Mutations in a nanobody designed against a PepSY domain-containing protein

Target, a PepSY domain-containing protein from Arenimonas: MNLRHTPLALVLVLAAGSVAAQSVNGPADVESKLRAAGYTEVRDVEFDDGLWEAEVRAADGRWHDVAIVAADGELLDARGGRPLLTAAEITARLQAAGYATITDLELDDAIWEADAVAADGRRVEIRLNGHTGAVIDVEDDR

Starting nanobody, numbered sequentially along the chain like the target: QVQLVESGGGLVQAEGSLRLSCLVSGDIFSNNPVGWYRQAPGKQREFVARIGRKGRLSYADSVRGRFTISKDNSKKTLYLQMGSLQPEDTAVYYCRLKDGIRYWGQGTQVTVSS

Predicted structure:
């Protein structure tokens, strides 16, 4: 069974005054979260494979895609000025997590995608938050 | 300017097969993610299958093992081979191309009768 394994996005609740990550469960949550992040023009909210996608209007009047990871509410915006991790940084994080043979790294908007071999020897495809390096999901490769 | 045109939908009995096509008019087909989405009446549009920029194939769990996505860059055409169709697969199927924003086709109806 070829199941996309979202690692239990271990939403670790930190007791020391941190705001806990919250899942996003519908278009109204998406619009609310984007407006709270300062986006005033939002359109075309849609769920796609664990991500809430939307289009937002930049200060220059151009529309661009953003996404919110449904499981933890993290905002992905390649054009929002927040830095993205480099391929080398993503590779190092995956190696530290026990993945080997990391190849075919591709940055698509604010998401890193990679092929790797998991510690148990499975060939997998991995999506990572490009801002934080957190694993979004892991899928067995065909 | 950029247009996506789906075809190949229709009425089919359960356990039957259909092949959908999506012709993309424009030079952005080969280098951008393309995929299939579907919307049943009264439901939100949902992901079905996608070919990533580097050729990665992704499928929704509900169709994995029954549907096969492919494309032909020379014909600017995206395909969805649908097998073992069930009544729950009844929906309008949409082709999507993503290049900084999302481009949608008009959709093709697939109806699976029991």
């Amino acid at each position: 069974m070829n199941l996309r394994h979202t690692p239990l996005a271990l939403v670790l609740v930190l007791a020391a005054g941190s705001v806990a990550a919250q899942s996003v469960n519908g278009p109204a949550d998406v619009e609310s979260k984007l407006r709270a992040a300062g986006y005033t023009e939002v359109r075309d909210v849609e769920f796609d494979d664990g991500l809430w996608e939307a289009e937002v209007r930049a200060a220059d009047g151009r529309w661009h895609d953003v996404a919110i990871v449904a499981a933890d509410g993290e905002l992905l915006d390649a054009r929002g000025g927040r830095p993205l991790l480099t391929a080398a940084e993503i590779t190092a994080r995956l190696q530290a997590a026990g993945y080997a043979t990391i190849t075919d790294l591709e940055l698509d908007d604010a998401i890193w995608e990679a092929d790797a071999v998991a510690a148990d020897g499975r060939r997998v495809e991995i999506r990572l938050n490009g801002h934080t390096g957190a694993v979004i999901d892991v899928e067995d490769d065909r | 300017q950029v247009q996506l045109v789906e075809s190949g939908g229709g009425l089919v009995q359960a356990e039957g097969s259909l092949r959908l096509s999506c012709l993309v008019s424009g030079d952005i087909f080969s280098n951008n993610p393309v995929g299939w989405y579907r919307q049943a009446p009264g439901k939100q549009r949902e992901f079905v299958a996608r070919i990533g920029r580097k050729g990665r194939l992704s499928y929704a769990d509900s169709v994995r093992g029954r549907f096969t996505i492919s494309k032909d860059n020379s014909k600017k055409t995206l395909y969805l081979q649908m097998g073992s169709l069930q009544p729950e697969d009844t929906a309008v199927y949409y082709c999507r191309l993503k290049d900084g924003i999302r481009y949608w086709g008009q959709g093709t109806q697939v109806t699976v009768s029991s």

All structures and outcomes below reflect how a structure prediction model saw the interface, and none was measured in a laboratory.

The first candidate, K54R/I101F, bound less favorably in simulations than the starting design, which remained the reference. In CDR2, K54 had formed a salt bridge with target D104 and packed against target E106, while I101 in CDR3 had rested on target E55. The candidate could not be docked reliably, and the effects of the two larger side chains could not be separated.

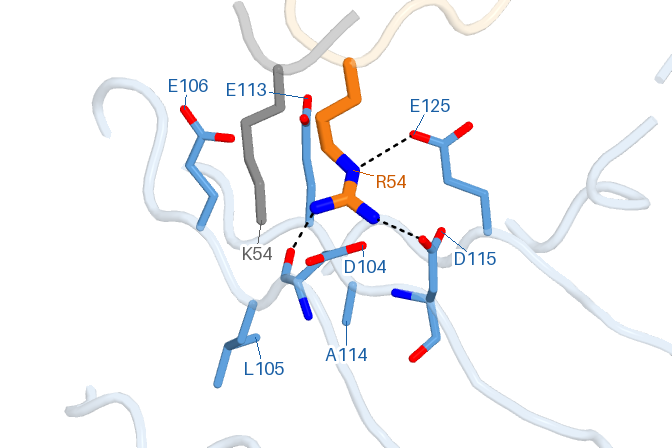
K54R near target D104, E106 and D115, with the old side chain in gray, the new one in orange and target residues in blue. These views use one predicted model apiece and draw its polar contacts as dashes; the text counts only contacts that most of the models share.

The K98R candidate was predicted to bind about as well as the reference and was not kept. This CDR3 position retained its packing on target D65 and its salt bridge to D109, while trading E53 for D108. Either long, positive side chain apparently suited this acidic patch.

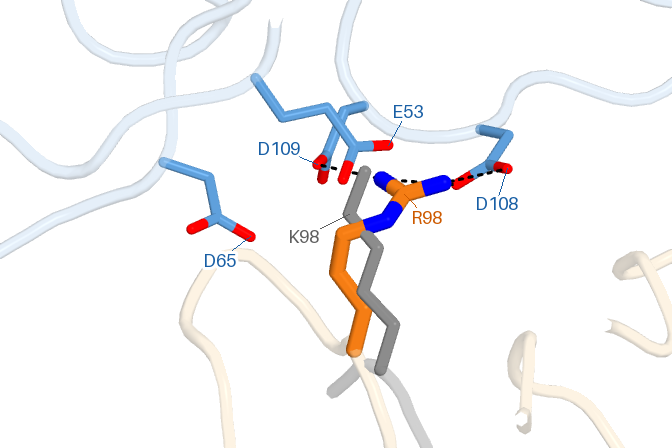
K98R with target E53, D65, D108 and D109.

Given P33E/L57W/Y59N, the nanobody was expected to surpass the reference, and it became the new one. In CDR2, L57 had only grazed target E125, whereas W57 packed on target R142, as a broad aromatic ring can against arginine. Position 59 made no lasting contact before or after. In CDR1, E33 put a negative charge near target D108, which proline had scarcely reached. The tryptophan was a plausible contributor, but this candidate did not isolate it.

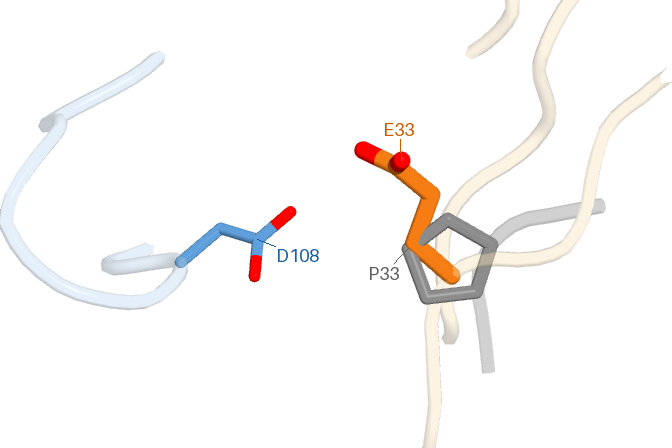
P33E beside target D108.

In simulations, G52K/R96K bound far less favorably than the reference. CDR2 residue G52 had no persistent contact, but R96 in CDR3 had formed salt bridges with target D48 and E53. No dependable complex emerged. Lysine may have lacked the reach of arginine's guanidinium group, or the new side chain at 52 may have been unsuitable.

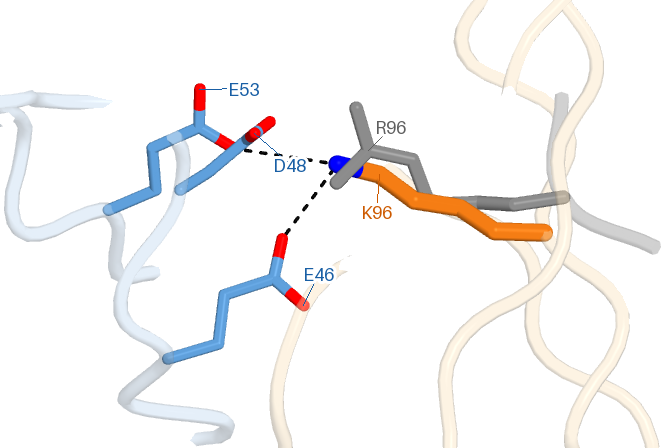
R96K with target E46, D48 and E53.

The S58G/R96V/G100E candidate was predicted to bind far worse than the reference. It removed the R96 salt bridges and added an acid at G100, whose backbone had hydrogen-bonded to that of target D65. S58 in CDR2 had only brushed target D49 and R142. The binding mode was unresolved, but losing positive charge against so acidic a surface was a plausible cause.

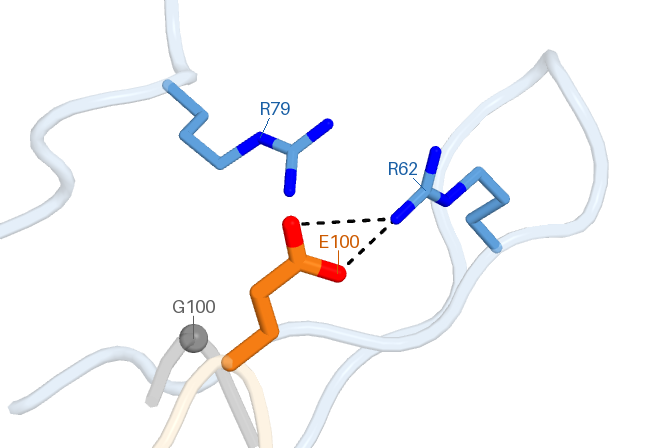
G100E near target R62 and R79.

With K98H, the nanobody was expected to fall far short of the reference. K98 had paired with target E53 and D109 and lain against D65, and the histidine variant found no convincing placement. Because arginine had been tolerated here, the shorter, mostly neutral histidine likely failed to supply the necessary charge or reach.

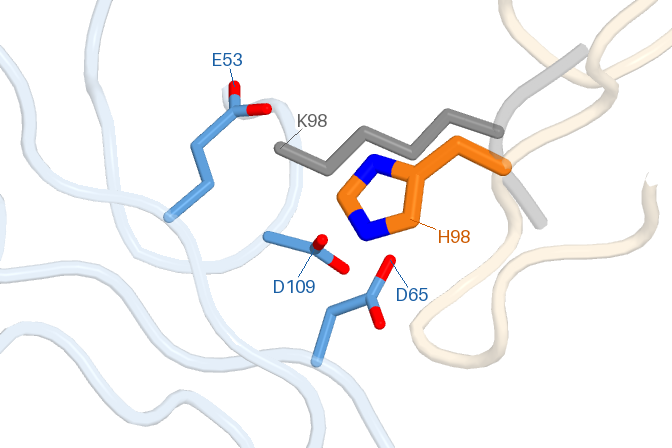
K98H with target E53, D65 and D109.

R50G bound far less favorably than the reference in simulations. This CDR2 arginine had formed salt bridges with target D48 and D49, and without it the model could not settle on a complex. Those pairings appeared to outweigh any repulsion from nearby target R127, although glycine may also have loosened the nanobody's backbone.

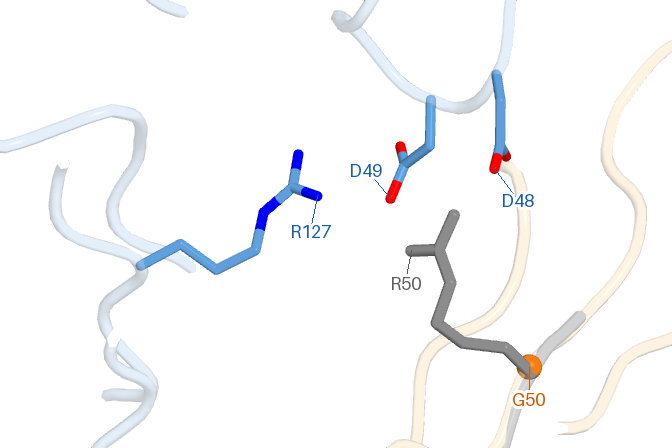
R50G laid onto the reference pose, with target D48, D49 and R127.

The I101V/R102H candidate was predicted to bind worse than the reference. I101 had packed on target E55, and CDR3 neighbor R102 had formed salt bridges with target E46, E53, E55 and D65, plus a hydrogen bond to the D44 backbone. The new geometry was uncertain. Histidine seemed a poor match for this cluster of acids, although the smaller valine could have contributed.

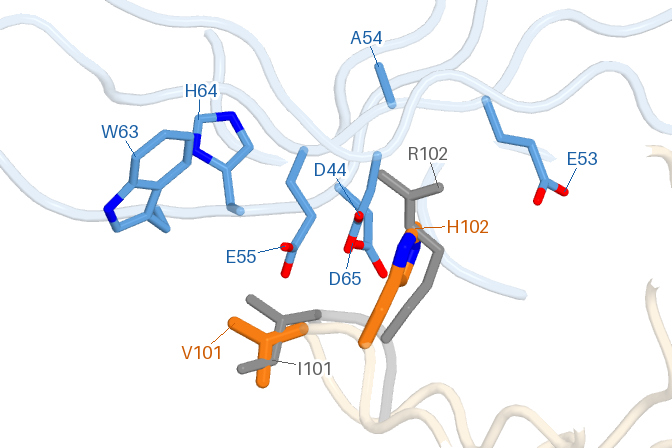
I101V/R102H with target D44, E53, E55 and D65.

Given W57L, the nanobody was expected to fall short of the reference. Leucine lost the packing on target R142, and the adjacent nanobody residue R56 lost its salt bridge to target E113. New contacts elsewhere, including R53 against target D108, evidently did not compensate. This single reversion supported a role for tryptophan in the earlier gain.

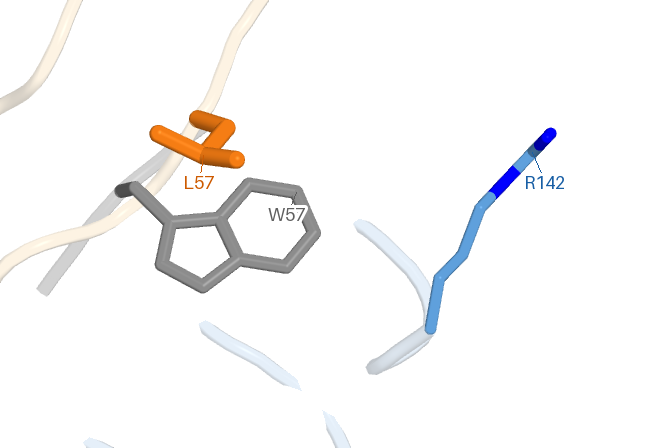
W57L beside target R142.

In simulations, R53E bound about as favorably as the reference and was not adopted. In the reference, this CDR2 arginine had only packed against target E106, and glutamate left a like charge near that residue. The contacts did not explain why the reversal cost so little.

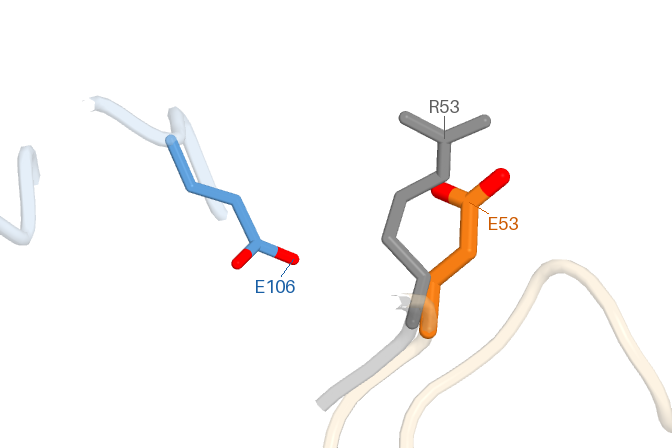
R53E beside target E106.

The E33P/K54Q/N59Y candidate was predicted to bind worse than the reference. It restored the starting residues at 33 and 59 and neutralized K54, which had packed on target E106. Despite removing the acid near target D108, it yielded no trustworthy structure. Both candidates that replaced K54 had lost ground, but neither tested that position alone.

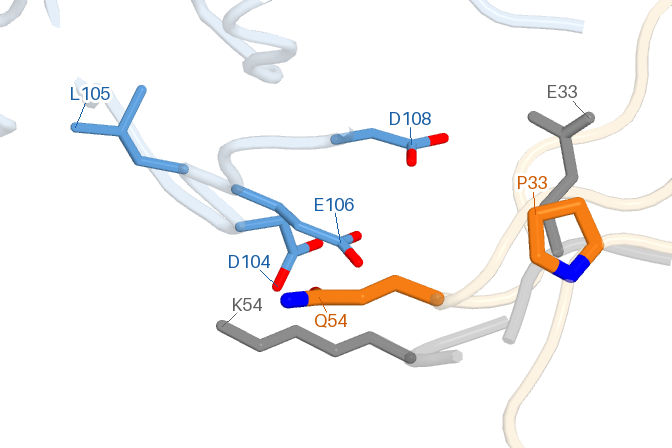
E33P/K54Q with target D104, E106 and D108.

With W57L/S58A/N59Y, the nanobody was expected to trail the reference. The packing on target R142 again disappeared, as did the salt bridge from nanobody R56 to target E113. A58 only skimmed target D49, and position 59 still had no stable partner. The loss of tryptophan could have accounted for the result.

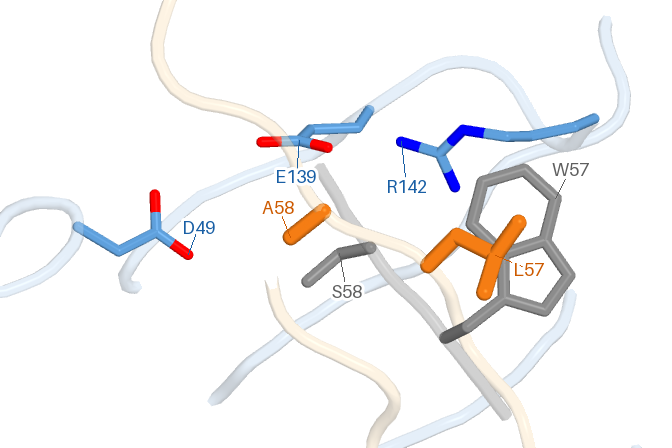
W57L/S58A with target D49, E139 and R142.

E33Q/G52Y bound far more favorably than the reference in simulations and replaced it. Q33 shed the negative charge near target D108 and hydrogen-bonded to target D48. Y52 also hydrogen-bonded to D48 and packed against it, where glycine had offered nothing. The nanobody shifted on the target. Its framework residue Y37 moved its hydrogen bond from target D48 to E46, R50 gained a salt bridge to target E46, and framework R45 gained one to target D44. Neutral hydrogen-bond donors seemed to suit D48, but the credit belonged to the two mutations jointly.

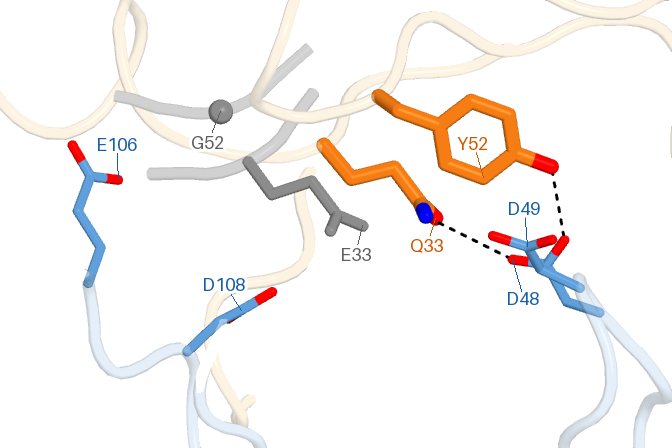
E33Q/G52Y with target D48, D49, E106 and D108.

The Q33N/D99S candidate was predicted to bind far worse than this reference. Q33 had hydrogen-bonded to target D48, while D99 in CDR3 had made only marginal contact with target R79. The variant could not be positioned with confidence. Asparagine may have been too short to reach D48, or D99 may have helped shape its loop.

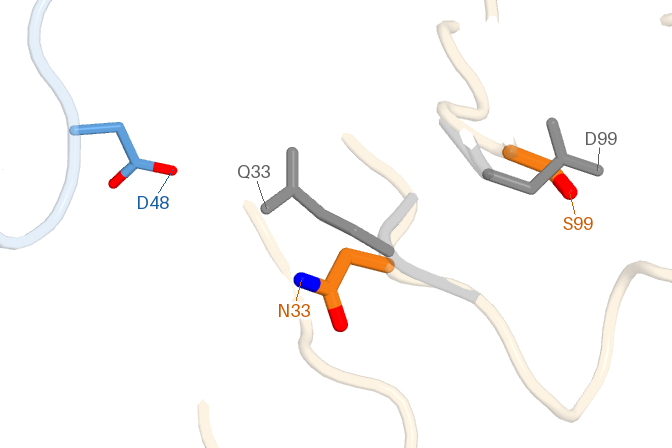
Q33N/D99S laid onto the reference pose, with target D48.

Given I101F, the nanobody was expected to surpass the reference, and the mutation was kept. Isoleucine had by now packed on target R79, and phenylalanine extended that contact to R62 and H64, although nanobody K98 stopped packing on target D65. A flat ring likely suited these planar side chains. The same mutation had been part of the first candidate, where the accompanying K54R or the earlier pose may have masked any benefit.

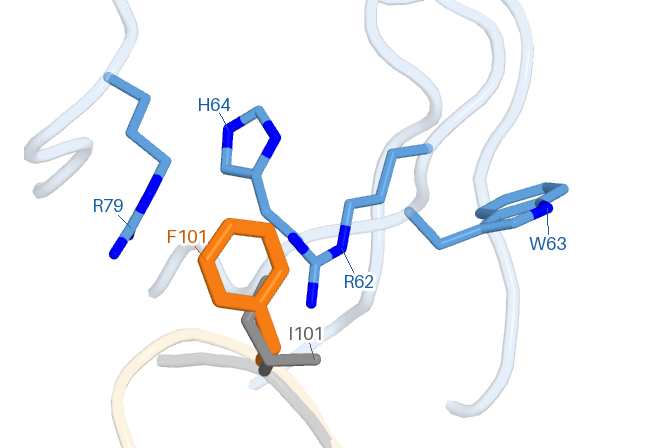
I101F with target R62, W63, H64 and R79.

In simulations, F101L bound far less favorably than the reference. Leucine replaced the ring that had lain against target R62, H64 and R79, and no well-defined complex remained. Hydrophobicity alone seemed insufficient. Side-chain shape may also have mattered, since isoleucine had supported a complex here.

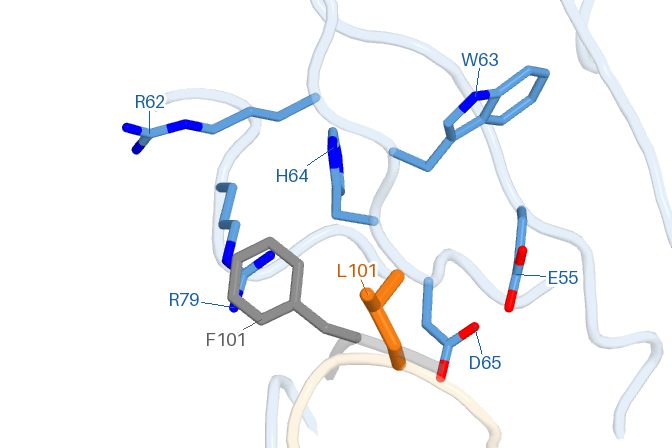
F101L with target E55, R62, H64 and R79.

The best design carried P33Q/G52Y/L57W/Y59N/I101F relative to the start. It had a confidently modelled interface and was predicted to bind far better than the starting nanobody.

Final sequence: QVQLVESGGGLVQAEGSLRLSCLVSGDIFSNNQVGWYRQAPGKQREFVARIYRKGRWSNADSVRGRFTISKDNSKKTLYLQMGSLQPEDTAVYYCRLKDGFRYWGQGTQVTVSS

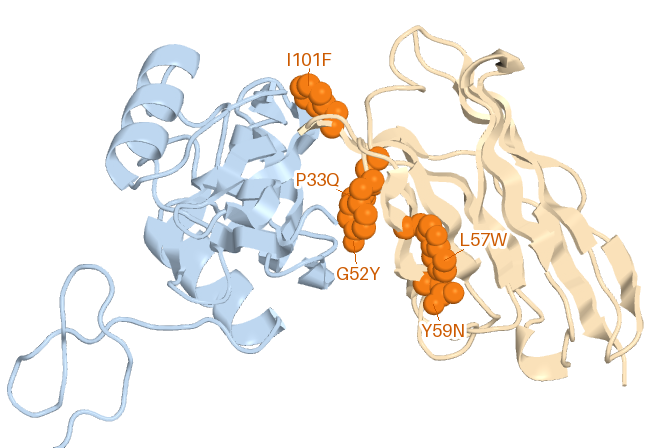
The final complex, with the target in pale blue, the nanobody in pale orange and side chains that differ from the start as orange spheres.

Overall, the predictions favored long, positive side chains against the target's acidic strands. In the final complex, nanobody R50 paired with target E46 and D48, R96 with E46, K98 with E53 and D65, and R102 with D65. Nanobody R45, R53, K54 and R56 added salt bridges around them, although R53 had tolerated charge reversal in an earlier pose. The predictions also favored the neutral donors Q33 and Y52 at target D48, and an aromatic ring at nanobody position 101 against target R62, H64 and R79. Tryptophan was preferred to leucine at 57 before the pose shifted, but was not among the final contacts.

The clearest mutations to avoid, each predicted to weaken binding on its own, were R50G, K98H, F101L and, in the earlier pose, W57L. Replacing nanobody K54, R96 or R102, or shortening Q33, was also disfavored, though each was tested only alongside other mutations.